Interviewer: Let's begin with the two chains. The target is a nuclear transport factor 2 family protein from Micrococcales, possibly one domain of a longer protein. Its sequence is: MTDTHTPRGLAETYFLCWRRRDFTDLAPHLADEVAFDGPLASVRGREDCLEGLVGLARATTHLEVERRLVDENDVMTWFSLGVGGSEPTPVVNWCHVEDGRIRAIRVAFDPRGILAAG
The binder is a 64-residue minibinder, and it starts as: MTELEALEEALRRGEVTEREAKREFERIYEKYARENGEPIDPDVLEFFFWVLRQRFRRYAEENR

Predicted complex (target, then binder):
Amino acid sequence: MTDTHTPRGLAETYFLCWRRRDFTDLAPHLADEVAFDGPLASVRGREDCLEGLVGLARATTHLEVERRLVDENDVMTWFSLGVGGSEPTPVVNWCHVEDGRIRAIRVAFDPRGILAAG
Amino acid sequence: MTELEALEEALRRGEVTEREAKREFERIYEKYARENGEPIDPDVLEFFFWVLRQRFRRYAEENR
């Protein structure tokens, strides 16, 4: 069971919502000023971040968490992500938690395969 | 991807509306998917067009 009172629980909720394509349970746990940064775009604010998360979840065809590591308020999730017909690629998601909410999200992956797909 | 680069430049220069850009992006995506034997996925199209808009929005803010 996920426990949204811990950094691990918040990251787990993030990925469960992604898998379910329903971010209702995550939305109140994003900081108002949450910042997302990745190779393709940077997004600011809860509303815009949720819009991006919903869109990505709809396009996701493969989502498999392989490892998660926690250090205090930082959670690193190593996972495999497939979008549309593309081959899955390894991705690392870094969630930083402040005051019981996700304040920052940073993702790292090689974007060349995704950019080629369109 | 010359066609995509041209579209991004047209957006940057204000030569197309968002609607026109989406129509052109749809054409580019559909061509690419067909050439690579991949199915057309509307959710993929919508997500990556959304990404394109985020990149353009940030550029416009930096050059305001």

Designer: All the structures and outcomes we discuss are computer estimates drawn from predicted interfaces; none is a measurement.

Interviewer: What does the site look like?

Designer: It is mixed. Target strand residues Ala41 to Arg44 lie near a helix containing Asp48, Glu51, Gly55, Leu56, Arg58 and Ala59. Around them are the loop residues Pro39, Leu40 and Gly84 to Ser86, and a tail running from Ile114 to Gly118. So there are greasy patches, but also acids, and arginines at 44, 58 and 112. The binder's third helix makes most of the starting contacts.

Interviewer: Take the first mutant, R55M with R58S, both on that third helix. Do they help or hurt?

Designer: They hurt, and the predicted loss is large. The running best remains the starting design. There, binder Arg55 hydrogen-bonds to the backbone of target Leu40 and lies against that residue, while binder Arg58 rests on target Ser42. The mutant has no reliable modelled placement, so its contacts can't be compared. One likely factor is that methionine can't replace arginine's hydrogen bond.

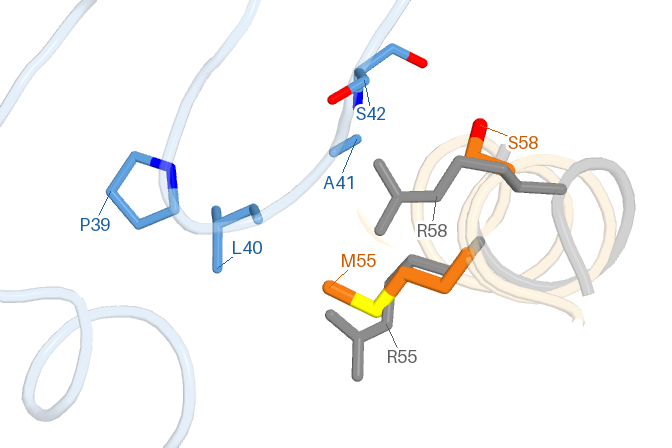
R55M and R58S near target residues Pro39, Leu40, Ala41 and Ser42, with the old side chains gray, the new ones orange and the target's residues blue. Only one of the repeated predictions is pictured each time, with dashes for its possible hydrogen bonds; a bond that most other predictions lack is treated as absent in the text.

Interviewer: Next, F47M and F48L, again on helix 3. Do they improve complementarity at the interface with the target?

Designer: No, predicted binding worsens, and the mutant is dropped. Phe47 sits against target Gly55 and Leu56; Met47 touches Leu56 and Ala59 instead. Phe48 fills a spot by target Val83 and Ile114, where Leu48 only grazes Ile114. Tyr32 also loses target Ala117. The smaller, non-aromatic side chains probably cover less of this greasy surface, though the pair can't be separated.

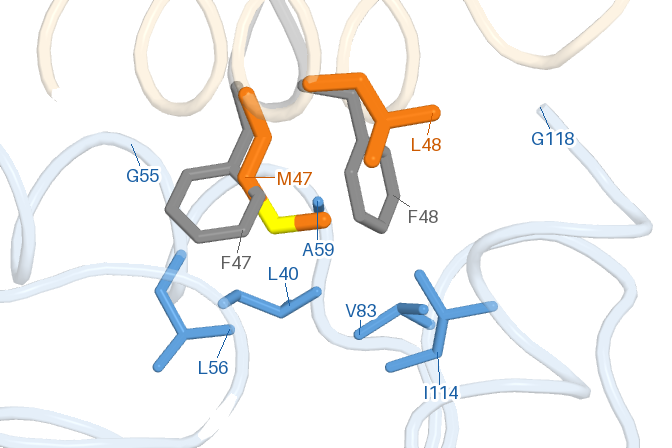
F47M and F48L near target residues Leu40, Gly55, Leu56, Ala59, Val83, Ile114 and Gly118.

Interviewer: Hypothetically, would E38L, in a loop, and D43N, on helix 3, make this binder worse at binding the target or better?

Designer: Better, according to the prediction, and both mutations enter the running best. Glu38 has only a loose touch on target Gly85, while Leu38 brushes Gly84, Gly85 and Ser86. Asp43 already lies against target Arg58 and Ala59; Asn43 keeps both and adds a side-chain hydrogen bond to the backbone of Arg58. That bond plausibly contributes, but the two changes arrive together.

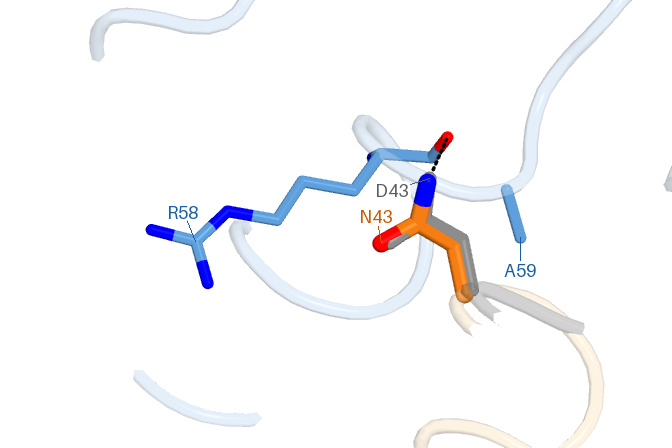
D43N beside target residues Arg58 and Ala59.

Interviewer: On that background, E3K on helix 1 and Q54R on helix 3. Help or hurt?

Designer: Hurt, by prediction, so neither is kept. Glu3 rests on target Gly118, and Lys3 makes only a marginal contact there. Arg54 looks good on paper: it leans on target Val43 and forms a salt bridge with Asp48, where Gln54 merely skims Ala41, Ser42 and Val43. The contacts don't explain why the mutant falls behind, but they do show that an added salt bridge guarantees nothing.

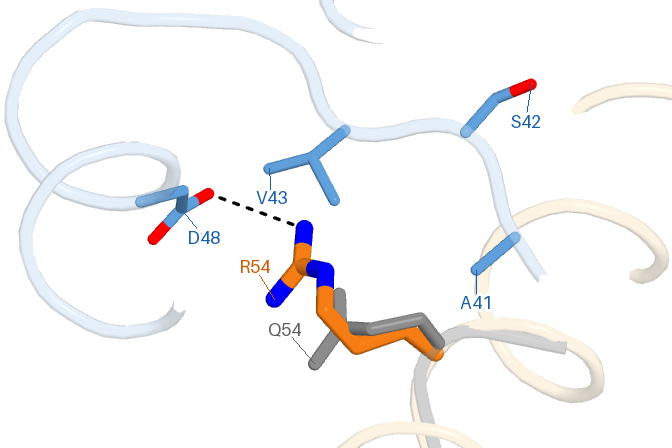
Q54R near target residues Ala41, Ser42, Val43 and Asp48.

Interviewer: Do L4Y, on helix 1, and E35R, at the end of helix 2, improve complementarity with the target?

Designer: Yes, binding is predicted to improve, and both join the running best. Leu4 has slight contact with the target's tail; Tyr4 settles against Leu40 and Ile114. Residue 35 goes from no steady contact to a light one with target Ala117. Elsewhere, Thr2 now meets target Ala116, Ile28 meets Leu115 and Leu38 sits more firmly on Gly85. Tyrosine's larger aromatic ring may suit this greasy pocket, though E35R could share the credit.

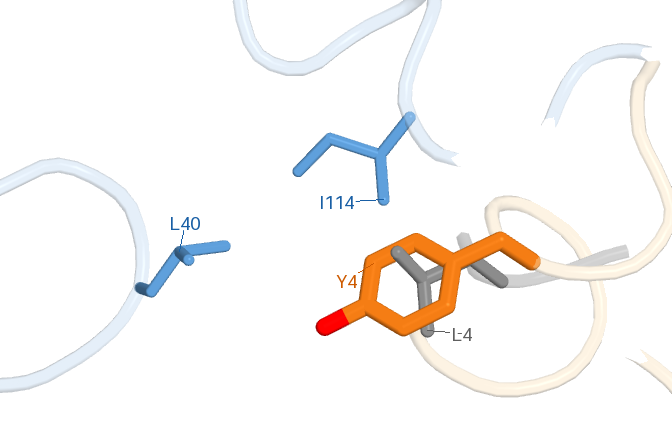
L4Y near target residues Leu40 and Ile114.

Interviewer: Now E5H on helix 1 and Y29I on helix 2. Would they make the binder worse or better?

Designer: Much worse, in the model's estimate. They are not carried forward. Glu5 lies against target Arg112, and Tyr29 against target Leu115; neither replacement holds a steady contact. The whole binder settles differently, and Thr2, Phe25 and Ile28 lose their places on the target's tail. Losing glutamate's negative charge beside an arginine may matter, but the shift blurs any single cause.

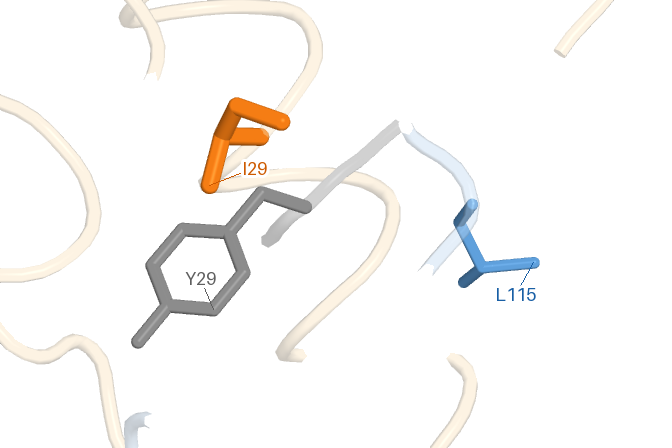
Y29I near target residue Leu115.

Interviewer: Do L38I, in the loop, and L52V, on helix 3, help or hurt?

Designer: They hurt, the prediction says, and the running best keeps both leucines. Leu38 rests on target Gly85, whereas Ile38 only skims Gly84 and Gly85. Residue 52 has no steady target contact before or after. Isoleucine is as greasy as leucine but differently branched, so shape may be the issue at 38. An effect of L52V within the binder can't be excluded.

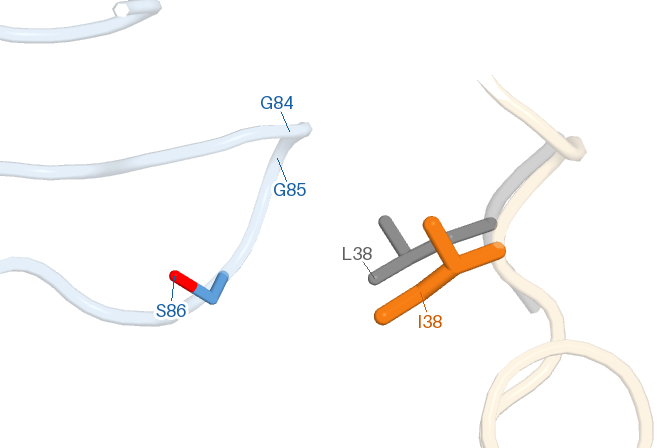
L38I near target residues Gly84, Gly85 and Ser86.

Interviewer: Next, E5R on helix 1 with Y32N on helix 2. Is complementarity improved?

Designer: No, predicted binding worsens greatly, and the mutant is set aside. Glu5 gives up target Arg112 when it becomes arginine, plausibly because like charges repel. Tyr32 rests on target Leu115, while Asn32 makes only light contact with Ala116 and Gly118. Met1 picks up Leu115, Asn36 gains a hydrogen bond to the backbone of Ala116, and binder Arg58 reaches Ser42. Those gains accompany the loss of Thr2, Phe25 and Ile28 from the tail.

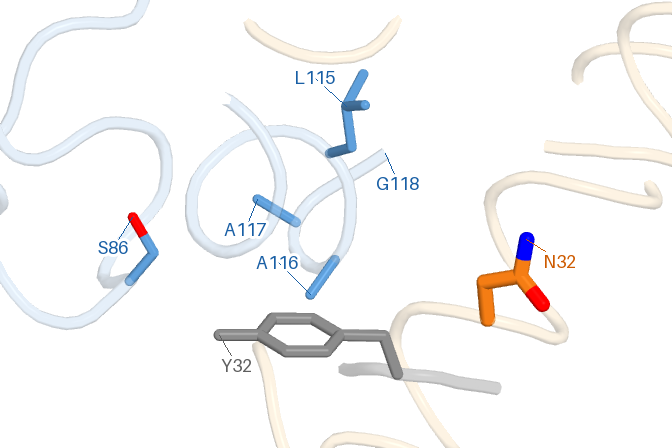
Y32N near target residues Ser86, Leu115, Ala116, Ala117 and Gly118.

Interviewer: Hypothetically, would T2Q, near the start of the chain, and F25Y, on helix 2, make binding worse or better?

Designer: Worse, as predicted, so the running best is unchanged. Thr2 lies on target Ala116, but Gln2 finds no steady partner. Phe25 sits on target Leu115, and Tyr25 merely grazes Gly118. Tyr4 and Phe48 take up contact with Leu115, while Ile28 and Tyr32 let go of it and Arg57 loses its salt bridge with target Asp48. Tyrosine's added polar group may fit poorly beside Leu115.

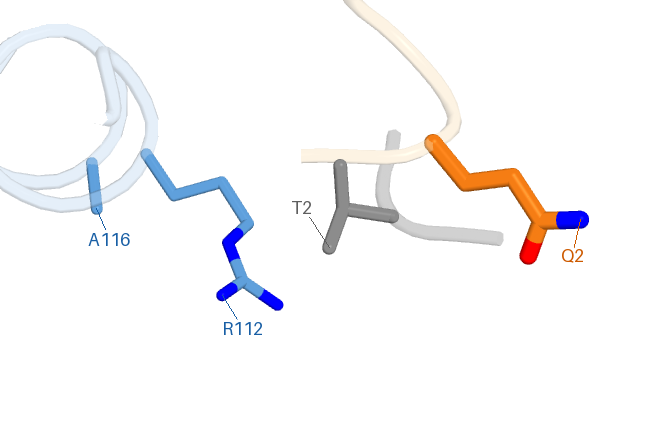
T2Q near target residues Arg112 and Ala116.

Interviewer: What about R35H, on helix 2, and V51P, on helix 3: help or hurt?

Designer: Hurt, with a large predicted drop, and neither is kept. His35 actually gains, resting on target Ala117 and Gly118 and hydrogen-bonding to the backbone of Gly118. Val51 swaps target Leu40 for Ala41 on becoming proline. Thr2 and Ile28 lose their tail contacts, and Asn43 loses its hydrogen bond to target Arg58. Proline is a poor fit inside a helix, which is a likely reason, though the pairing leaves it unproven.

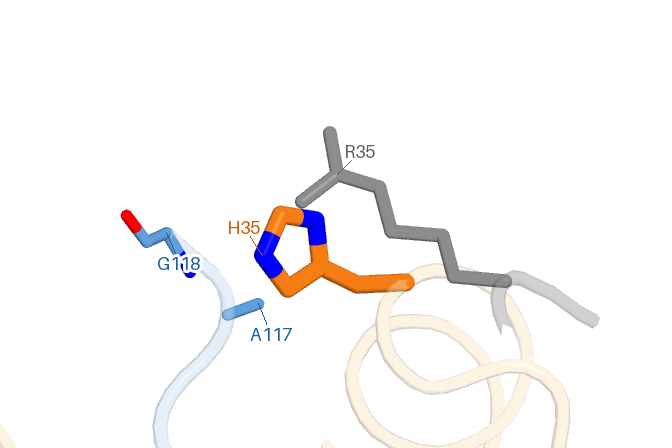
R35H near target residues Ala117 and Gly118.

Interviewer: Y4L returns helix 1 to its original leucine, and F47Y alters helix 3. Does the pair improve complementarity?

Designer: No, the prediction is weaker binding, and Tyr4 and Phe47 stay. Leu4 has no steady contact, where Tyr4 rests on target Leu40 and Ile114. Tyr47 keeps the same neighbors as Phe47, target Gly55 and Leu56. Thr2, Phe25 and Ile28 also come away from the tail. The smaller Leu4 leaving its pocket is the more visible change, but F47Y may still carry a cost.

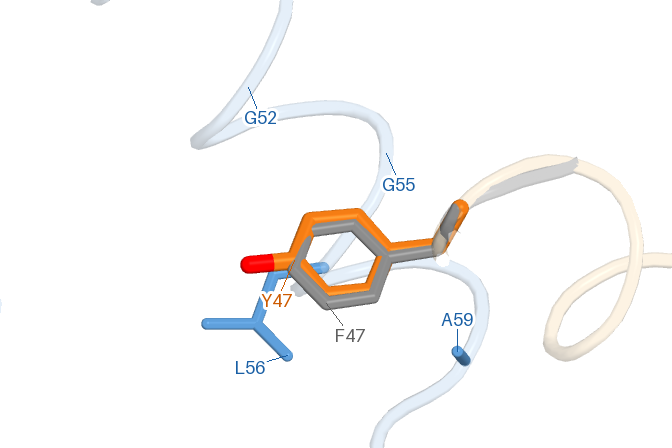
F47Y near target residues Gly52, Gly55, Leu56 and Ala59.

Interviewer: Would I28V, on helix 2, and F48E, on helix 3, make the binder worse or better?

Designer: Far worse, on the computed ranking, and both are rejected. Phe48 sits against target Leu40 and Ile114; Glu48 only glances off Ala116. Val28, a slightly smaller side chain, loses Ile28's hold on target Leu115. Thr2 and Leu38 lose their contacts too. A negative charge suits a greasy pocket badly, which probably accounts for some of the drop.

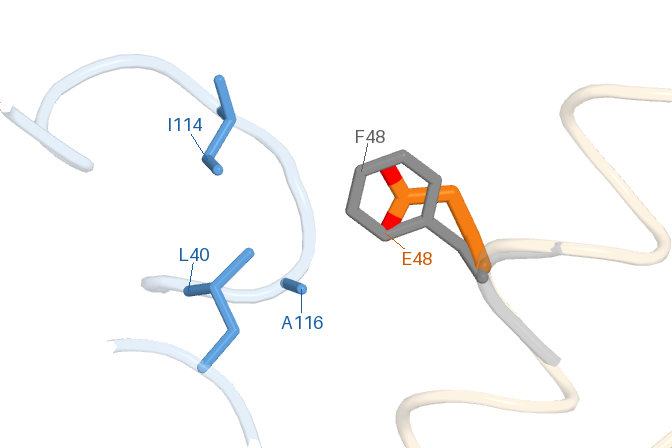
F48E near target residues Leu40, Ile114 and Ala116.

Interviewer: V44I and R58W are both on helix 3. Help or hurt?

Designer: They hurt, by prediction, and the running best stands. Ile44 makes firmer contact than Val44 with target Ala59, Val83 and Gly84. Binder Arg58 sits near target Arg44, a like charge, yet replacing it with a tryptophan that has no steady contact brings no overall gain. Thr2 loses Ala116. The contacts leave the result largely unexplained.

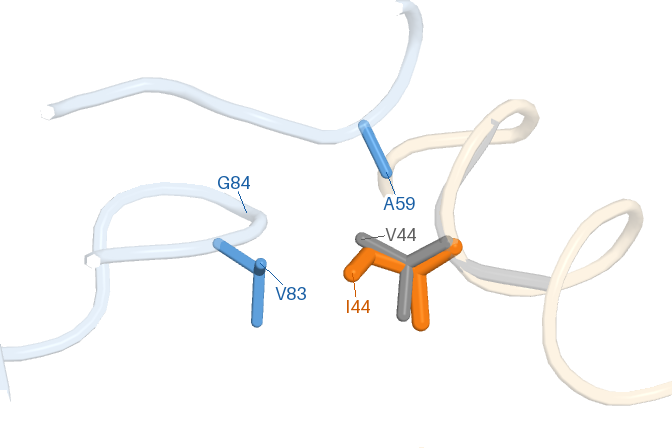
V44I near target residues Ala59, Val83 and Gly84.

Interviewer: Then F47L with R58K, on the same helix. Is complementarity better?

Designer: No, binding is predicted to worsen, and neither is adopted. Leu47 trades target Gly55 for Ala59 while keeping Leu56. Lys58 has no steady contact. Arg35 gains a hydrogen bond to the backbone of target Ala117, but the mutant still ranks lower. Leucine lacks phenylalanine's flat ring, which may matter beside the glycine.

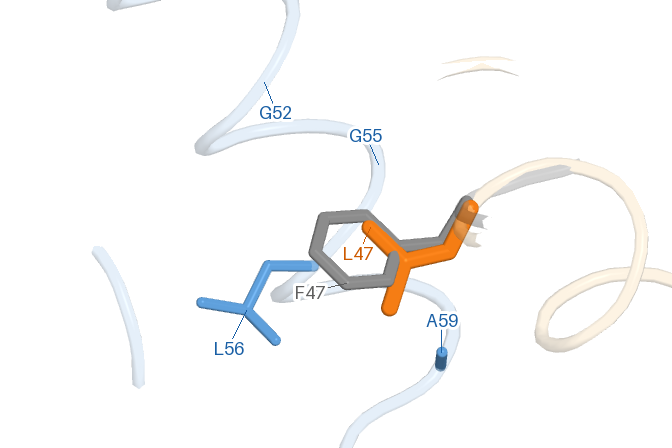
F47L near target residues Gly52, Gly55, Leu56 and Ala59.

Interviewer: I28E, on helix 2, comes with N43D, which restores the original aspartate on helix 3. Worse or better?

Designer: Much worse, the model predicts, so Ile28 and Asn43 remain. Glu28 has no steady contact where Ile28 met target Leu115, and Phe25 and Tyr32 leave that leucine as well. Asp43 still lies against target Arg58 and Ala59 but lacks asparagine's hydrogen bond to the Arg58 backbone. A charge facing greasy Leu115 is a plausible problem; the share due to N43D is unclear.

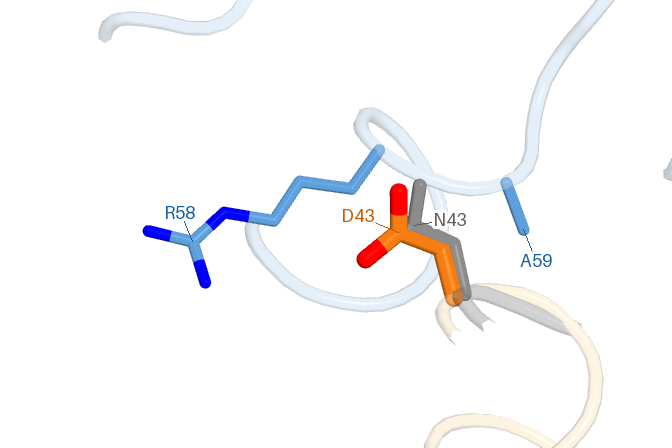
N43D beside target residues Arg58 and Ala59.

Interviewer: Do T2Y, near the chain's start, and L38T, in the loop, help or hurt?

Designer: Hurt, in the prediction, and both are discarded. Tyr2 loses Thr2's place on target Ala116. Thr38 leaves Gly85 and just reaches Gly118. Tyr4 and Phe48 gain target Leu115, but Ile28 and Tyr32 lose it. Threonine is smaller and more polar than leucine, which may explain the weaker hold at 38.

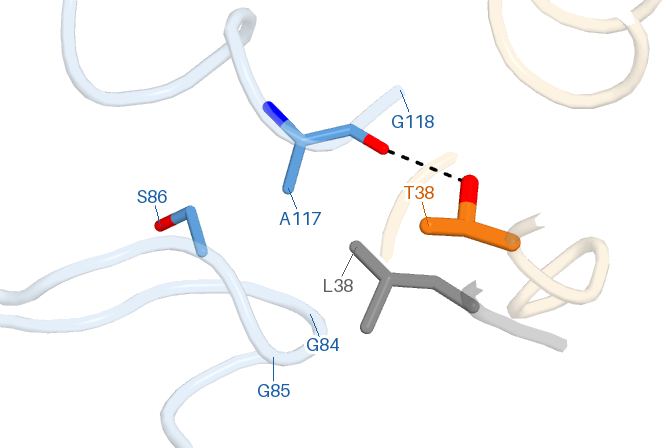
L38T near target residues Gly84, Gly85, Ser86, Ala117 and Gly118.

Interviewer: And E18L, on helix 2, with Q54V, on helix 3: do they improve complementarity?

Designer: Yes, predicted binding improves, and both enter the running best. Residue 18 has no steady target contact either way. Gln54 only skims target Ala41, Ser42 and Val43, whereas Val54 sits firmly on Val43. Arg57 loses its salt bridge with target Asp48, yet the mutant still ranks higher. A greasy side chain against Val43 is a reasonable explanation, with E18L's part unknown.

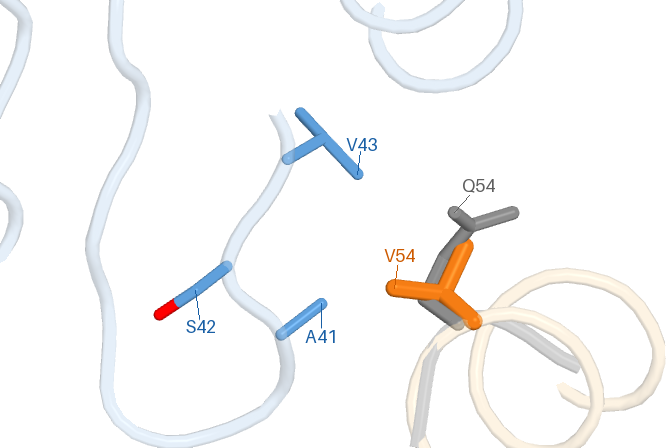
Q54V near target residues Ala41, Ser42 and Val43.

Interviewer: Where does that leave the design?

Designer: This last mutant is the overall best, predicted to be far better than the start. It carries L4Y, E18L, E35R, E38L, D43N and Q54V, and reads: MTEYEALEEALRRGEVTLREAKREFERIYEKYARRNGLPIDPNVLEFFFWVLRVRFRRYAEENR

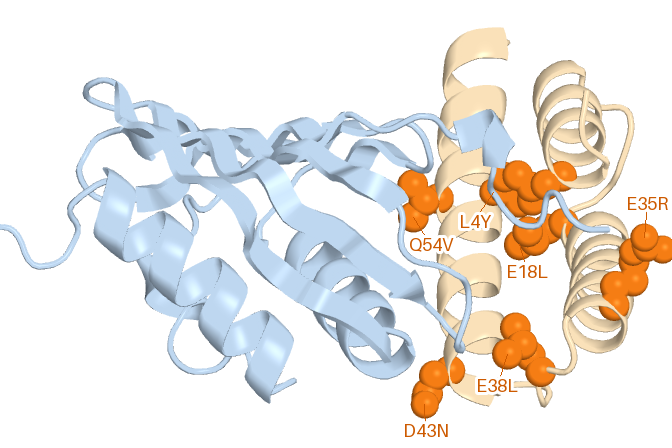
The whole final complex, with the target pale blue, the binder pale orange and the side chains that differ from the start shown as orange spheres.

Interviewer: So what does this target want from a binder?

Designer: The predictions favor a broad greasy surface with a few well-placed polar contacts. On helix 3, Phe47 suits target Gly55 and Leu56, and Phe48 suits Leu40 and Ile114; every replacement tried at either position sits in a weaker mutant. Val54 covers Val43, and Val51 rests on Leu40. Tyr4 also belongs by Leu40 and Ile114, while Leu38 fits Gly85 better than isoleucine or threonine appears to.

The target's tail seems to want several modest contacts at once: Thr2 on Ala116, and Phe25, Ile28 and Tyr32 around Leu115. Many of the weaker mutants lose some of these together.

Interviewer: And the polar positions?

Designer: Asn43 is favored for its hydrogen bond to the backbone of target Arg58, Arg55 for its bonds to the backbone of Pro39 and Leu40, and Glu5 for its negative charge beside Arg112. Arg58 is less clear: it lies near target Arg44, yet serine, tryptophan and lysine all appear in weaker mutants.

What to avoid is a charge facing Leu115 or the Leu40 and Ile114 pocket, a positive charge at position 5, and probably proline at 51. Every mutant pairs two mutations, so these are leanings, not isolated effects. Contact gains alone are also a poor guide: Arg54 and His35 both gain some in mutants that are predicted to bind less well.